Mutating a minibinder against an endoglucanase

A leucine on a strand of the target, an endoglucanase, stood out at this site: both interface helices of a 93-residue minibinder lay against it, and its backbone formed a hydrogen bond with the binder. All structures and binding outcomes described here were predicted by computer, not measured.

Target sequence: MFKEDFYTSLKELAALPGGPGREHEVVKRVVEQLEPLADVEVDHMGNVYAVLEGNRPGPTVMVSAHSDEIGCMVSAIEDSGFLRMERTGGMMDSLLTGRKVNVNGHFGVVGVKSGHMQTAAERTKVVPIEELYVDIGAGSREEVLEMGVNIGDAITYISDLDRFTNQDLICGKAIDNRSCCVIIVELFKKLQDKNFGGKIVGVITVQEEVGLRGAKAATYKVSPDYALVIDTIACADTPDGNYYPIKIGKGPVLPLLSGGGAQGNIMAPQMKDLIVSYAKQTDVPVQLSVTPRGTSDLSAVHLVKEGVLGGAITFPRRYSHSPVEMANLQDFEDGFKLLEAMLRDSENWGDMNFV

Starting binder: GHGSPAAEQAREPWAYALTVLLNYLYNEMGSAELMSEVADEAARGIMAWGAGDDEALDELIQFLRDFADENPELDDKARQLIQDLIDATEALR

Predicted structure:
């Protein structure tokens, strides 16, 4: 069944450490999964390209998901053996104190001052990242270096993927965006019959969380006729949310406007209409999003060369960028059904001219 | 992904109102066509506004009023959500 296979694959992939610029373990695993299915290449940044050619003529369609998760990076090693850190991506300081972390393959903790030694004011204060430290159990700088830990090493959450009593609900780190990496692998397994037109290029990008760095290079190399970026999206279906109407369990989300200013993107009307038409044909429920917040690789993909006609299909989750993101497996199953239907029919998408 | 600065936050009430209306038209009323008409004109309007077109918001408001008048199948809830979007669009000024 899709949900069980997806959960099992996501549990493995999300557990791997892979901060921006340090996606090596995730990339290795994804390459192992894609190599039996497709022609695979990895570029100098770590973007993975997997190519399937269909059994008839048609366009080149790129489908992309990013491999990196948010994290931190070692910025200093103290004489005492404690580490300092800087953010890599949208890390929230309030979530770091007392957290178990992976530091370049070593177990560590983000320290917390003993409650016995704290004042009442300190107990309610968020400690800023500049004052936090990571303890890997070393007693000196020399011991840290002997363990193979150095400035520039990634620091990422340790968090297992878990299920709720309602088995459709899951929780863990890096649902953003290891879930969509799993979707691409599952799509490639499904498309082994080559029953589609043209060419499908699956791309696992890097460094999305630090400014969409991998996607520009990858899109330039692929030069697709069309692009579909798959990612997660924030929702606020919680008691303290702003009651933004996007909810887990109500289908994948089409972000019609995402972000703002120079980093925002607007999905072209003809791409929106195309995705909606396939959602109707397949009876897949979808949600529609307009938000001035959040960007994804689509913002970079759109701008390559003379412009790439692309869209995004995203999956809502609660508690974005936390070690306990929460999502609904039904949304991933629905998104997979929609994506398969679109990809199998790409020669029939037609000319999507602006005028 | 990450949001960016205060200009994006100024559009949050507008974005919320539009998101509610689009999902109501599409999911509750079952009309991709009505949803698409509003989505396309809202996108055109906000882009033109961001590019410095001083008339863009007035044109969007007029479109929304005409849309409500020209589509008798809209129920009372849809009409209220359209008015909410009109109000949020006026507040962008």
């Amino acid at each position: 069944m899709f949900k069980e296979d997806f959960y099992t694959s996501l549990k493995e992939l999300a557990a791997l450490p892979g901060g921006p610029g340090r996606e090596h373990e995730v990339v290795k695993r994804v390459v192992e999964q894609l190599e039996p299915l497709a022609d695979v290449e990895v570029d100098h940044m770590g973007n993975v390209y997997a190519v399937l050619e269909g059994n008839r003529p048609g366009p080149t369609v790129m489908v992309s998901a990013h491999s990196d998760e948010i994290g931190c990076m070692v910025s200093a090693i103290e004489d005492s053996g404690f580490l300092r850190m800087e953010r890599t991506g949208g890390m929230m300081d309030s979530l770091l104190t007392g957290r178990k972390v992976n530091v370049n393959g070593h177990f560590g903790v983000v320290g917390v001052k003993s409650g016995h030694m704290q004042t009442a004011a300190e107990r309610t204060k968020v400690v800023p990242i500049e004052e936090l430290y990571v303890d890997i159990g070393a007693g000196s700088r020399e011991e840290v270096l002997e363990m193979g830990v150095n400035i520039g090493d990634a620091i990422t959450y340790i968090s297992d993927l878990d299920r709720f009593t309602n088995q459709d609900l899951i929780c863990g780190k890096a649902i953003d965006n290891r879930s969509c990496c799993v979707i691409i692998v599952e799509l490639f397994k499904k498309l082994q019959d080559k029953n589609f037109g043209g060419k499908i290029v699956g791309v696992i990008t890097v460094q999305e969380e630090v400014g969409l760095r991998g996607a520009k290079a990858a899109t330039y190399k692929v030069s697709p006729d069309y692009a579909l970026v798959i990612d997660t999206i924030a929702c606020a279906d919680t008691p303290d949310g702003n009651y933004y109407p996007i909810k887990i369990g109500k289908g994948p989300v089409l972000p019609l406007l995402s972000g703002g200013g120079a980093q925002g993107n607007i999905m072209a009307p003809q791409m929106k209409d195309l995705i909606v038409s396939y959602a109707k044909q397949t009876d897949v429920p979808v949600q529609l999003s307009v938000t001035p917040r959040g960007t994804s690789d689509l913002s970079a993909v759109h701008l390559v060369k003379e412009g790439v006609l692309g869209g995004a299909i995203t999956f809502p989750r609660r508690y974005s960028h936390s070690p306990v993101e929460m999502a609904n497996l039904q949304d991933f199953e629905d998104g997979f059904k929609l994506l398969e239907a679109m990809l199998r029919d790409s020669e029939n998408w037609g000319d999507m001219n602006f005028v | 992904g990450h949001g960016s600065p205060a200009a994006e936050q100024a559009r949050e009430p507008w974005a919320y109102a539009l998101t509610v209306l689009l999902n109501y038209l599409y999911n509750e009323m079952g009309s991709a066509e009505l949803m698409s008409e509003v989505a396309d004109e809202a996108a055109r309007g906000i882009m033109a506004w961001g590019a410095g077109d001083d008339e863009a918001l007035d044109e969007l408001i007029q479109f929304l009023r005409d849309f409500a008048d020209e589509n008798p199948e809209l129920d009372d809830k849809a009409r209220q959500l359209i008015q909410d979007l009109i109000d949020a669009t006026e507040a962008l000024r």

Each variant was built on the best design so far, called the baseline, and its mutations were discarded unless it ranked better. Mutated residues always belong to the binder, and the partners they touch belong to the target.

The first variant combined S4Q, at a loop position without steady target contact, with E12Q in helix 1, where glutamate formed a salt bridge with target R293. It ranked worse. Q12 only grazed P292 and R293, and binder Y16 lost its hydrogen bond to the Y243 backbone. Glutamine probably gave up the charge pair without supplying packing in return.

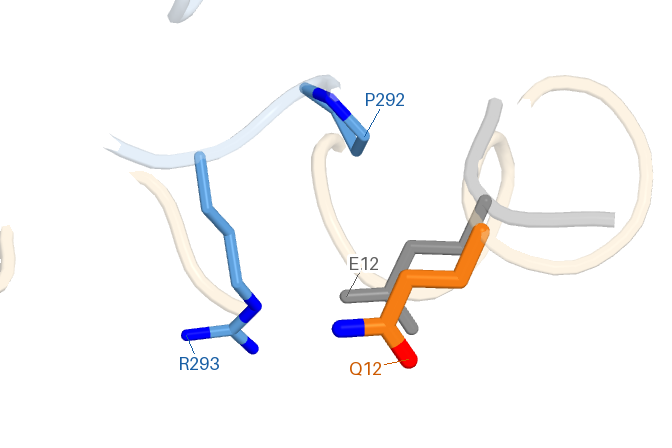
E12Q is shown with the old side chain gray, the new one orange, and target P292 and R293 blue. Here and below, any dashes link polar atoms that lie close in one sampled model; some don't hold up in repeat predictions, and the text doesn't count them.

N23M changed the helix 1 asparagine that lay against target L288 and hydrogen-bonded to its backbone. Alongside it, D40Y changed a helix 2 aspartate that touched P269 and paired with K272. Together they were predicted to destabilize the complex greatly. No reliable binding pose emerged, plausibly because two polar anchors were removed at once.

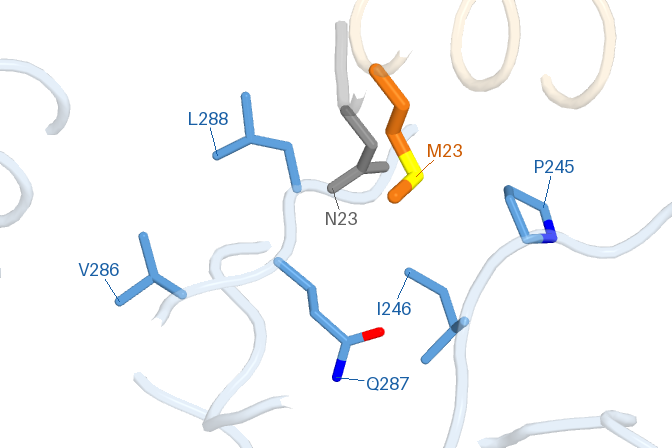
N23M is shown near target V286, Q287 and L288.

Next came L18M, D40S and M47F, at residues contacting V290, the P269/K272 pair and I266, respectively. This variant ranked far worse. M18 still met V290, and F47 spread across L257, G260 and G264 through I266, but S40 scarcely reached its partners. Binder A15 also left V290, and Y16 lost its hydrogen bond. The added packing may not have repaid these losses, including the K272 salt bridge.

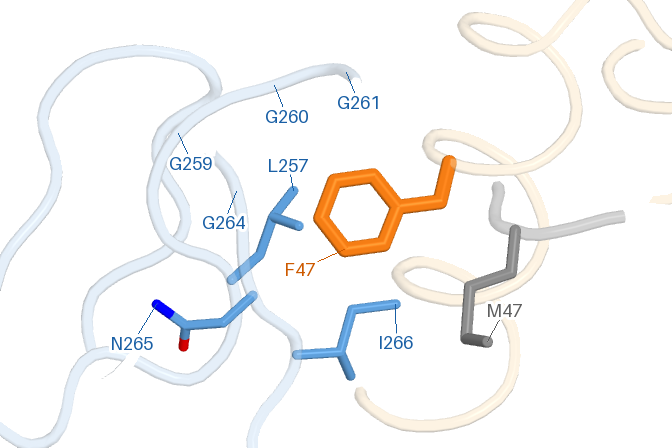
M47F is shown with target L257, G260, G264, N265 and I266.

E33R and I46Y both fell in helix 2, where E33 only brushed K280 and I46 had no consistent partner. The pair was predicted to be beneficial and became the baseline. R33 made no lasting contact, while Y46 rested against L257. Elsewhere, binder Y26 gained contact with K280 and Y16 lost its backbone hydrogen bond. The larger tyrosine probably helped by reaching a hydrophobic surface, although neither mutation was tested alone.

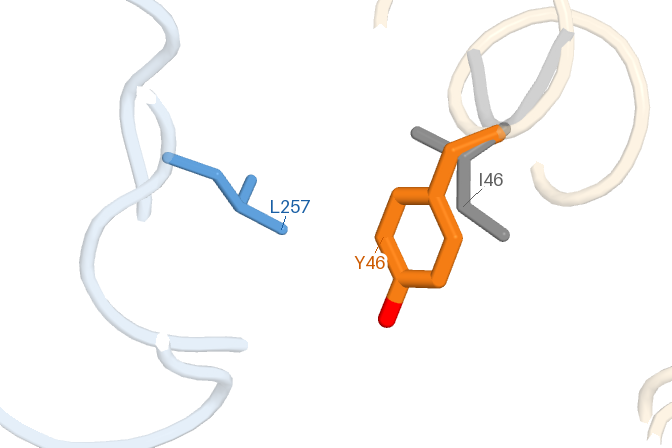
I46Y is shown beside target L257.

E12M replaced the glutamate that touched P292 and paired with R293, while Y46I reverted the tyrosine resting on L257. The result was expected to be a much weaker binder. M12 lay against P292 and R293 without a salt bridge, and I46 hardly reached L257. The lost packing at position 46 was a plausible cause, though the two mutations could not be separated.

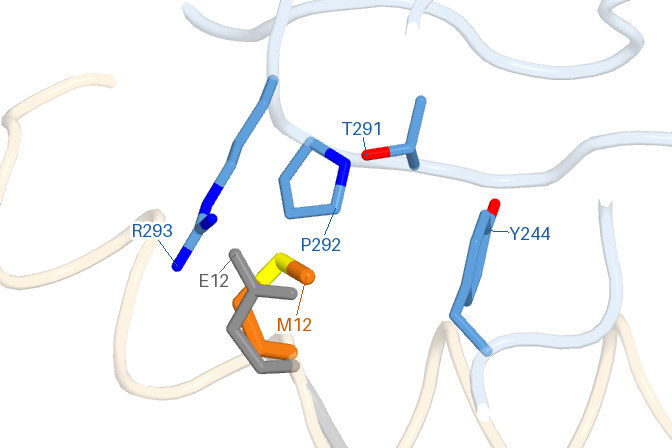
E12M is shown with target Y244, T291, P292 and R293.

E12Y and N23Y put tyrosines in place of the salt bridge to R293 and the hydrogen bond to the L288 backbone. They were predicted to be strongly deleterious, and the binder could not be placed with confidence. A bulky ring at position 23 probably could not reproduce asparagine's close approach to the strand.

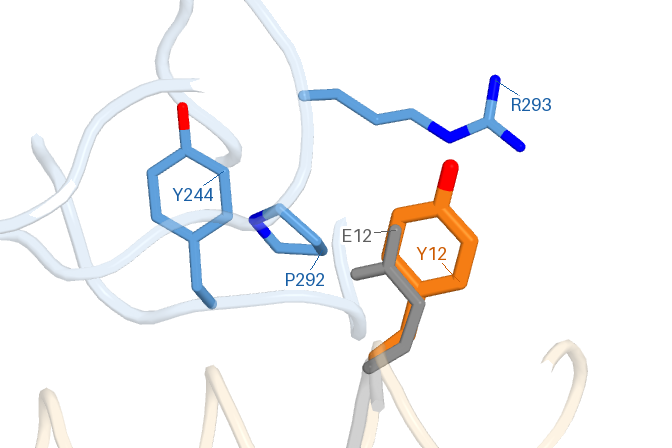
E12Y is shown near target Y244, P292 and R293.

Another variant joined Y16R, L18I and D40N. Y16 had covered the loop from Y243 to P245, L18 had touched V290, and D40 had paired with K272 while sitting near the like-charged D273. It ranked far worse. R16 hydrogen-bonded to the Y243 backbone but left P245, I18 retained V290, and N40 exchanged the salt bridge for a hydrogen bond. Losing the aromatic ring or the charge pair may have outweighed any relief from repulsion by D273.

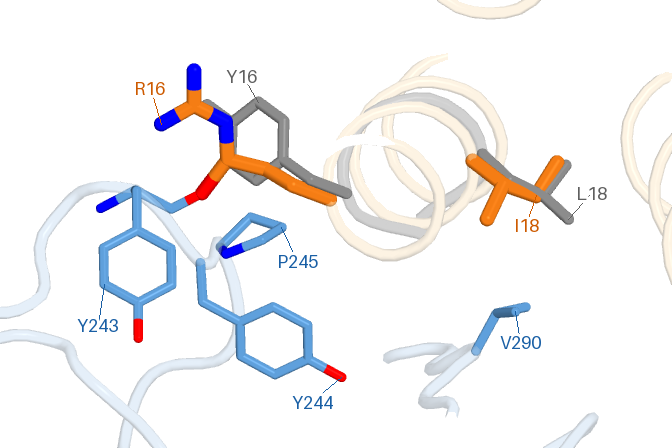
Y16R and L18I are shown with target Y243, Y244, P245 and V290.

N27A altered a helix 1 asparagine bonded to the V286 backbone, and M35R altered a helix 2 methionine lying against L288. The combination was predicted to destabilize the complex severely, and it gave no dependable pose. Alanine cannot make that side-chain hydrogen bond, and a charge is costly to bury against leucine, so either could have contributed.

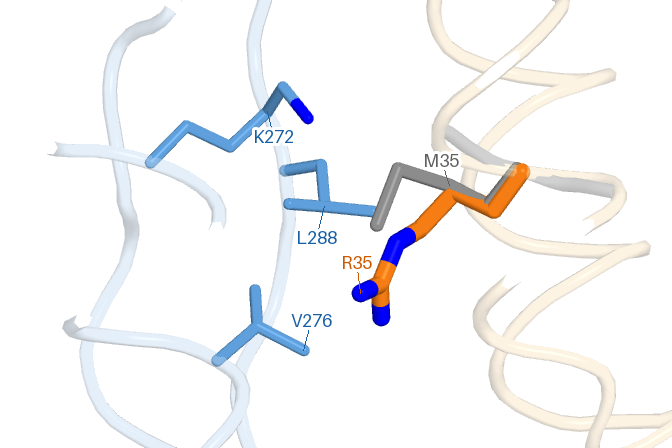
M35R is overlaid on the baseline pose near target K272, V276 and L288.

Y16F removed the hydroxyl from the ring covering Y243 to P245, while L22V shortened a helix 1 side chain touching L288. This variant was expected to be a weaker binder. Both residues kept their partners, and in helix 2, A43 gained I266 as A39 lost K272. The contacts did not clearly explain the decline.

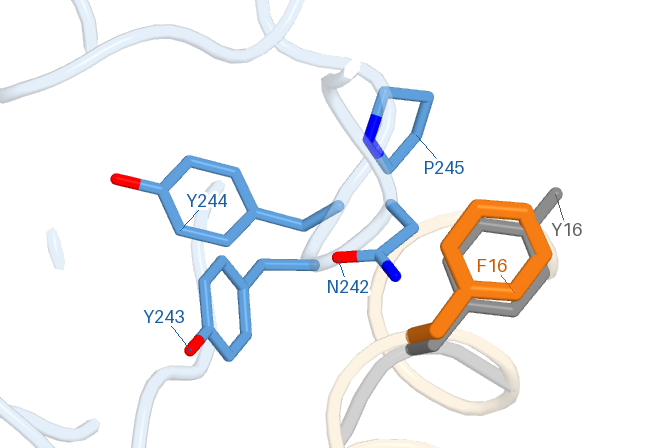
Y16F is shown with target N242, Y243, Y244 and P245.

L18A and N23R changed the leucine against V290 and the asparagine bonded to the L288 backbone. The variant ranked far worse and yielded no trustworthy pose. Every replacement of N23 so far had ended this way, suggesting that a short amide suited the position, although another mutation was present each time.

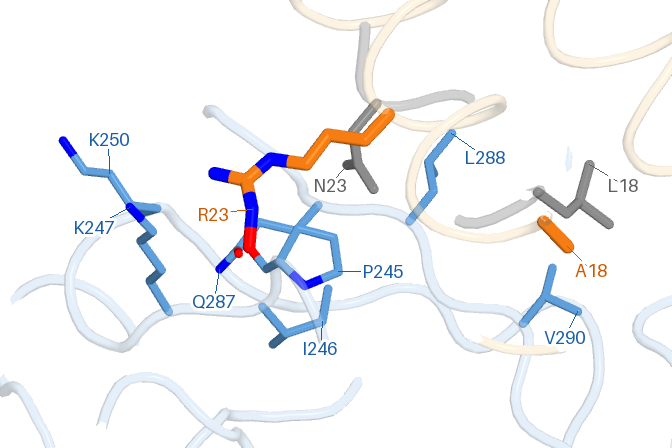
N23R and L18A are shown near target P245, Q287, L288 and V290.

H2D changed a loop residue with no steady contact in this baseline, and A43I enlarged a helix 2 alanine that just reached I266. They were predicted to stabilize the complex, and both were carried forward. D2 found no regular partner, while I43 settled against L256 and binder A39 lost contact with K272. Better filling of a hydrophobic gap was a likely reason, though a contribution from D2 could not be excluded.

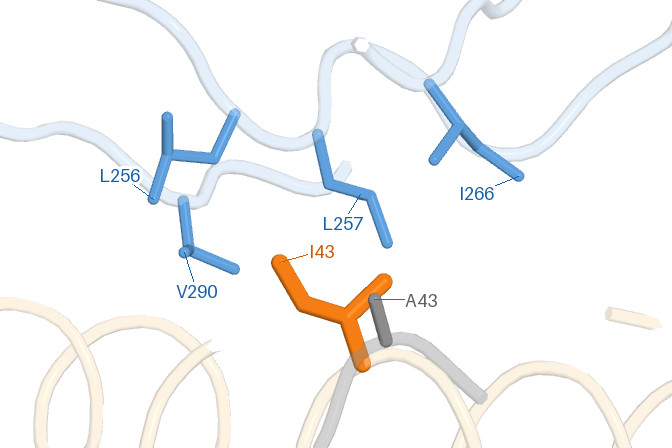
A43I is shown among target L256, L257, I266 and V290.

Back in helix 1, R11Q, A15L and L22F were tried together. R11 had touched P292, A15 both V290 and P292, and L22 had met L288. The set was predicted to be highly deleterious, leaving the bound arrangement uncertain. Larger side chains at positions 15 and 22 may have crowded the target strand.

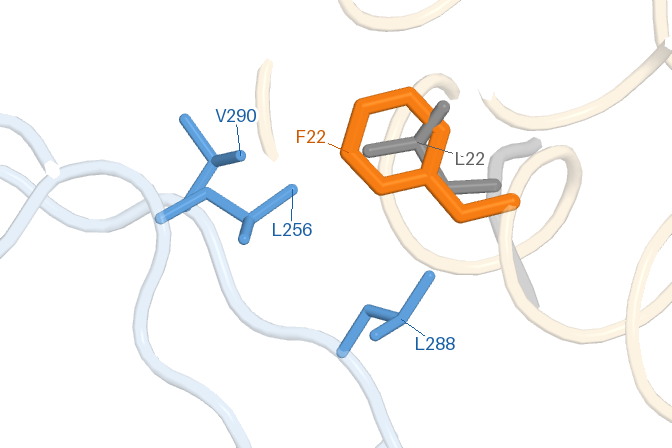
L22F is shown with target L256, L288 and V290.

A15Y replaced the same alanine beside V290 and P292, while T19I replaced a helix 1 threonine that touched P245 and hydrogen-bonded to the V290 backbone. This variant ranked far worse. Y15 covered V290 through P292, and I19 met Y244, P245 and V290, but the hydrogen bond was gone. Binder Y16 also lost Y244, and Y46 lost L257. The missing hydroxyl, or a shift caused by the added bulk, could have been responsible.

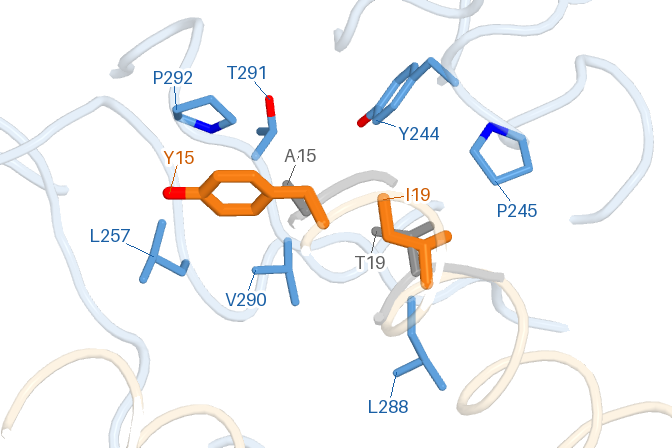
T19I and A15Y are shown with target Y244, P245, V290, T291 and P292.

E12W, T19L and S36D altered three polar contacts: the R293 salt bridge, the bond to the V290 backbone, and hydrogen bonds from helix 2 to K272 and D273. The result was expected to be a far weaker binder, and no convincing pose was found. Leucine lacks threonine's hydroxyl, and aspartate may have repelled D273, but the cause remained unresolved.

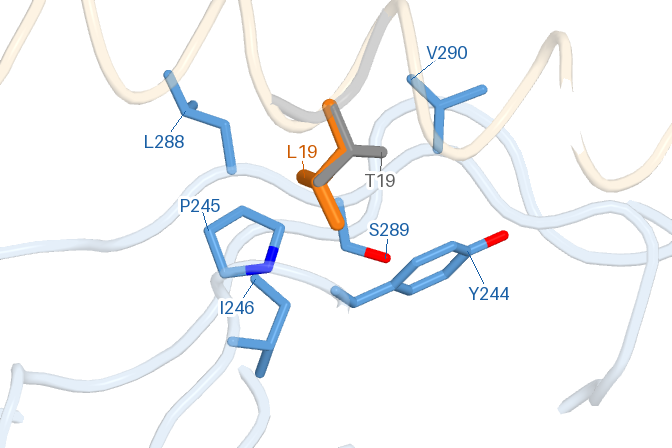
T19L is overlaid on the baseline pose near target Y244, P245, L288 and V290.

G1S and G3M changed two glycines in the N-terminal loop, neither in steady contact, while E12M again replaced the partner of R293. This variant ranked better and became the baseline. S1 had no consistent partner, M3 touched G260, and M12 lay along P292 and R293. Binder E8 now leaned on R293, Q9 hydrogen-bonded to it, and T19 gained Y244. These contacts probably compensated for the salt bridge. In hindsight, the earlier decline with E12M may have owed more to Y46I, although the backgrounds differed.

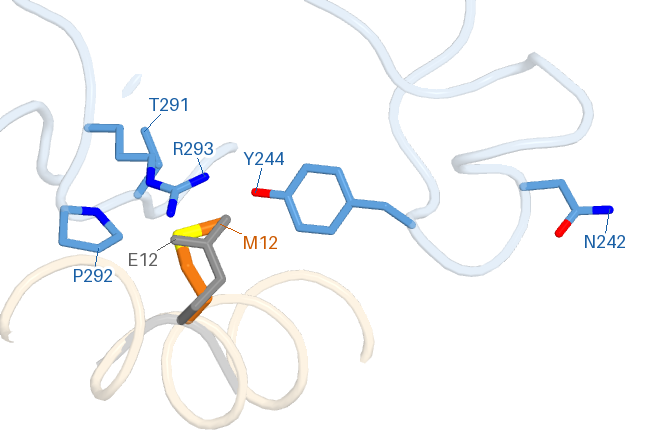
E12M is shown near target N242, Y244, P292 and R293.

S1R changed the uncontacted terminal residue, R11S shortened the arginine against P292, and Y26E replaced a helix 1 ring covering V276, V286 and L288. They were predicted to destabilize the complex greatly. R1 and S11 merely skimmed G261 and P292, respectively, while binder M3 lost G260 and E8 lost R293. E26 kept L288 and formed a salt bridge with K280 but left both valines, suggesting that a charge pair was a poor trade for hydrophobic coverage here.

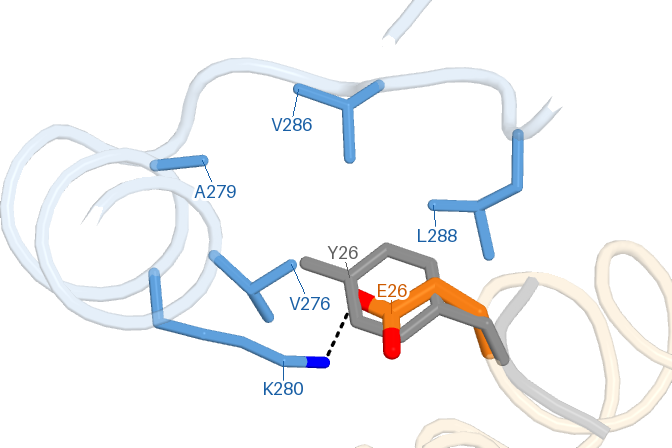
Y26E is shown with target V276, A279, K280, V286 and L288.

The best design overall carried G1S, H2D, G3M, E12M, E33R, A43I and I46Y. It ranked far better than the start, and its interface was predicted with confidence.

Final binder: SDMSPAAEQARMPWAYALTVLLNYLYNEMGSARLMSEVADEAIRGYMAWGAGDDEALDELIQFLRDFADENPELDDKARQLIQDLIDATEALR

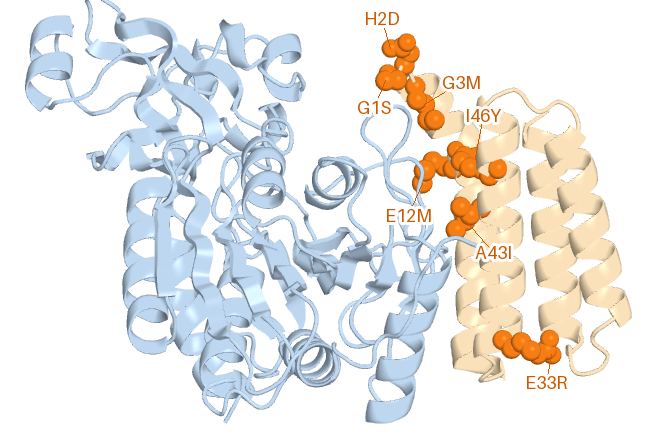
The final complex is shown with the target pale blue, the binder pale orange, and side chains that differ from the start as orange spheres.

The predictions favored a binder whose short polar side chains, T19, N23 and N27, hydrogen-bonded to the target backbone at V290, L288 and V286. Around them, they favored a small A15, hydrophobic L18, L22 and M35, and tyrosines at 16 and 26 covering the target's Y243 loop and V276/V286 patch. In helix 2, the best design kept S36 and an acidic D40 facing K272, and added the larger I43 and Y46 against L256 and L257. Near target R293, either a salt bridge or methionine packing supported by neighboring contacts appeared workable.

Because the mutations came in groups, these preferences remained inferences. Taken together, the predictions argued against removing the hydrogen bonds to the target strand, crowding it with bulky residues, neutralizing position 40, or placing charges against its hydrophobic patch. They favored preserving that core and adding hydrophobic contact at its edges.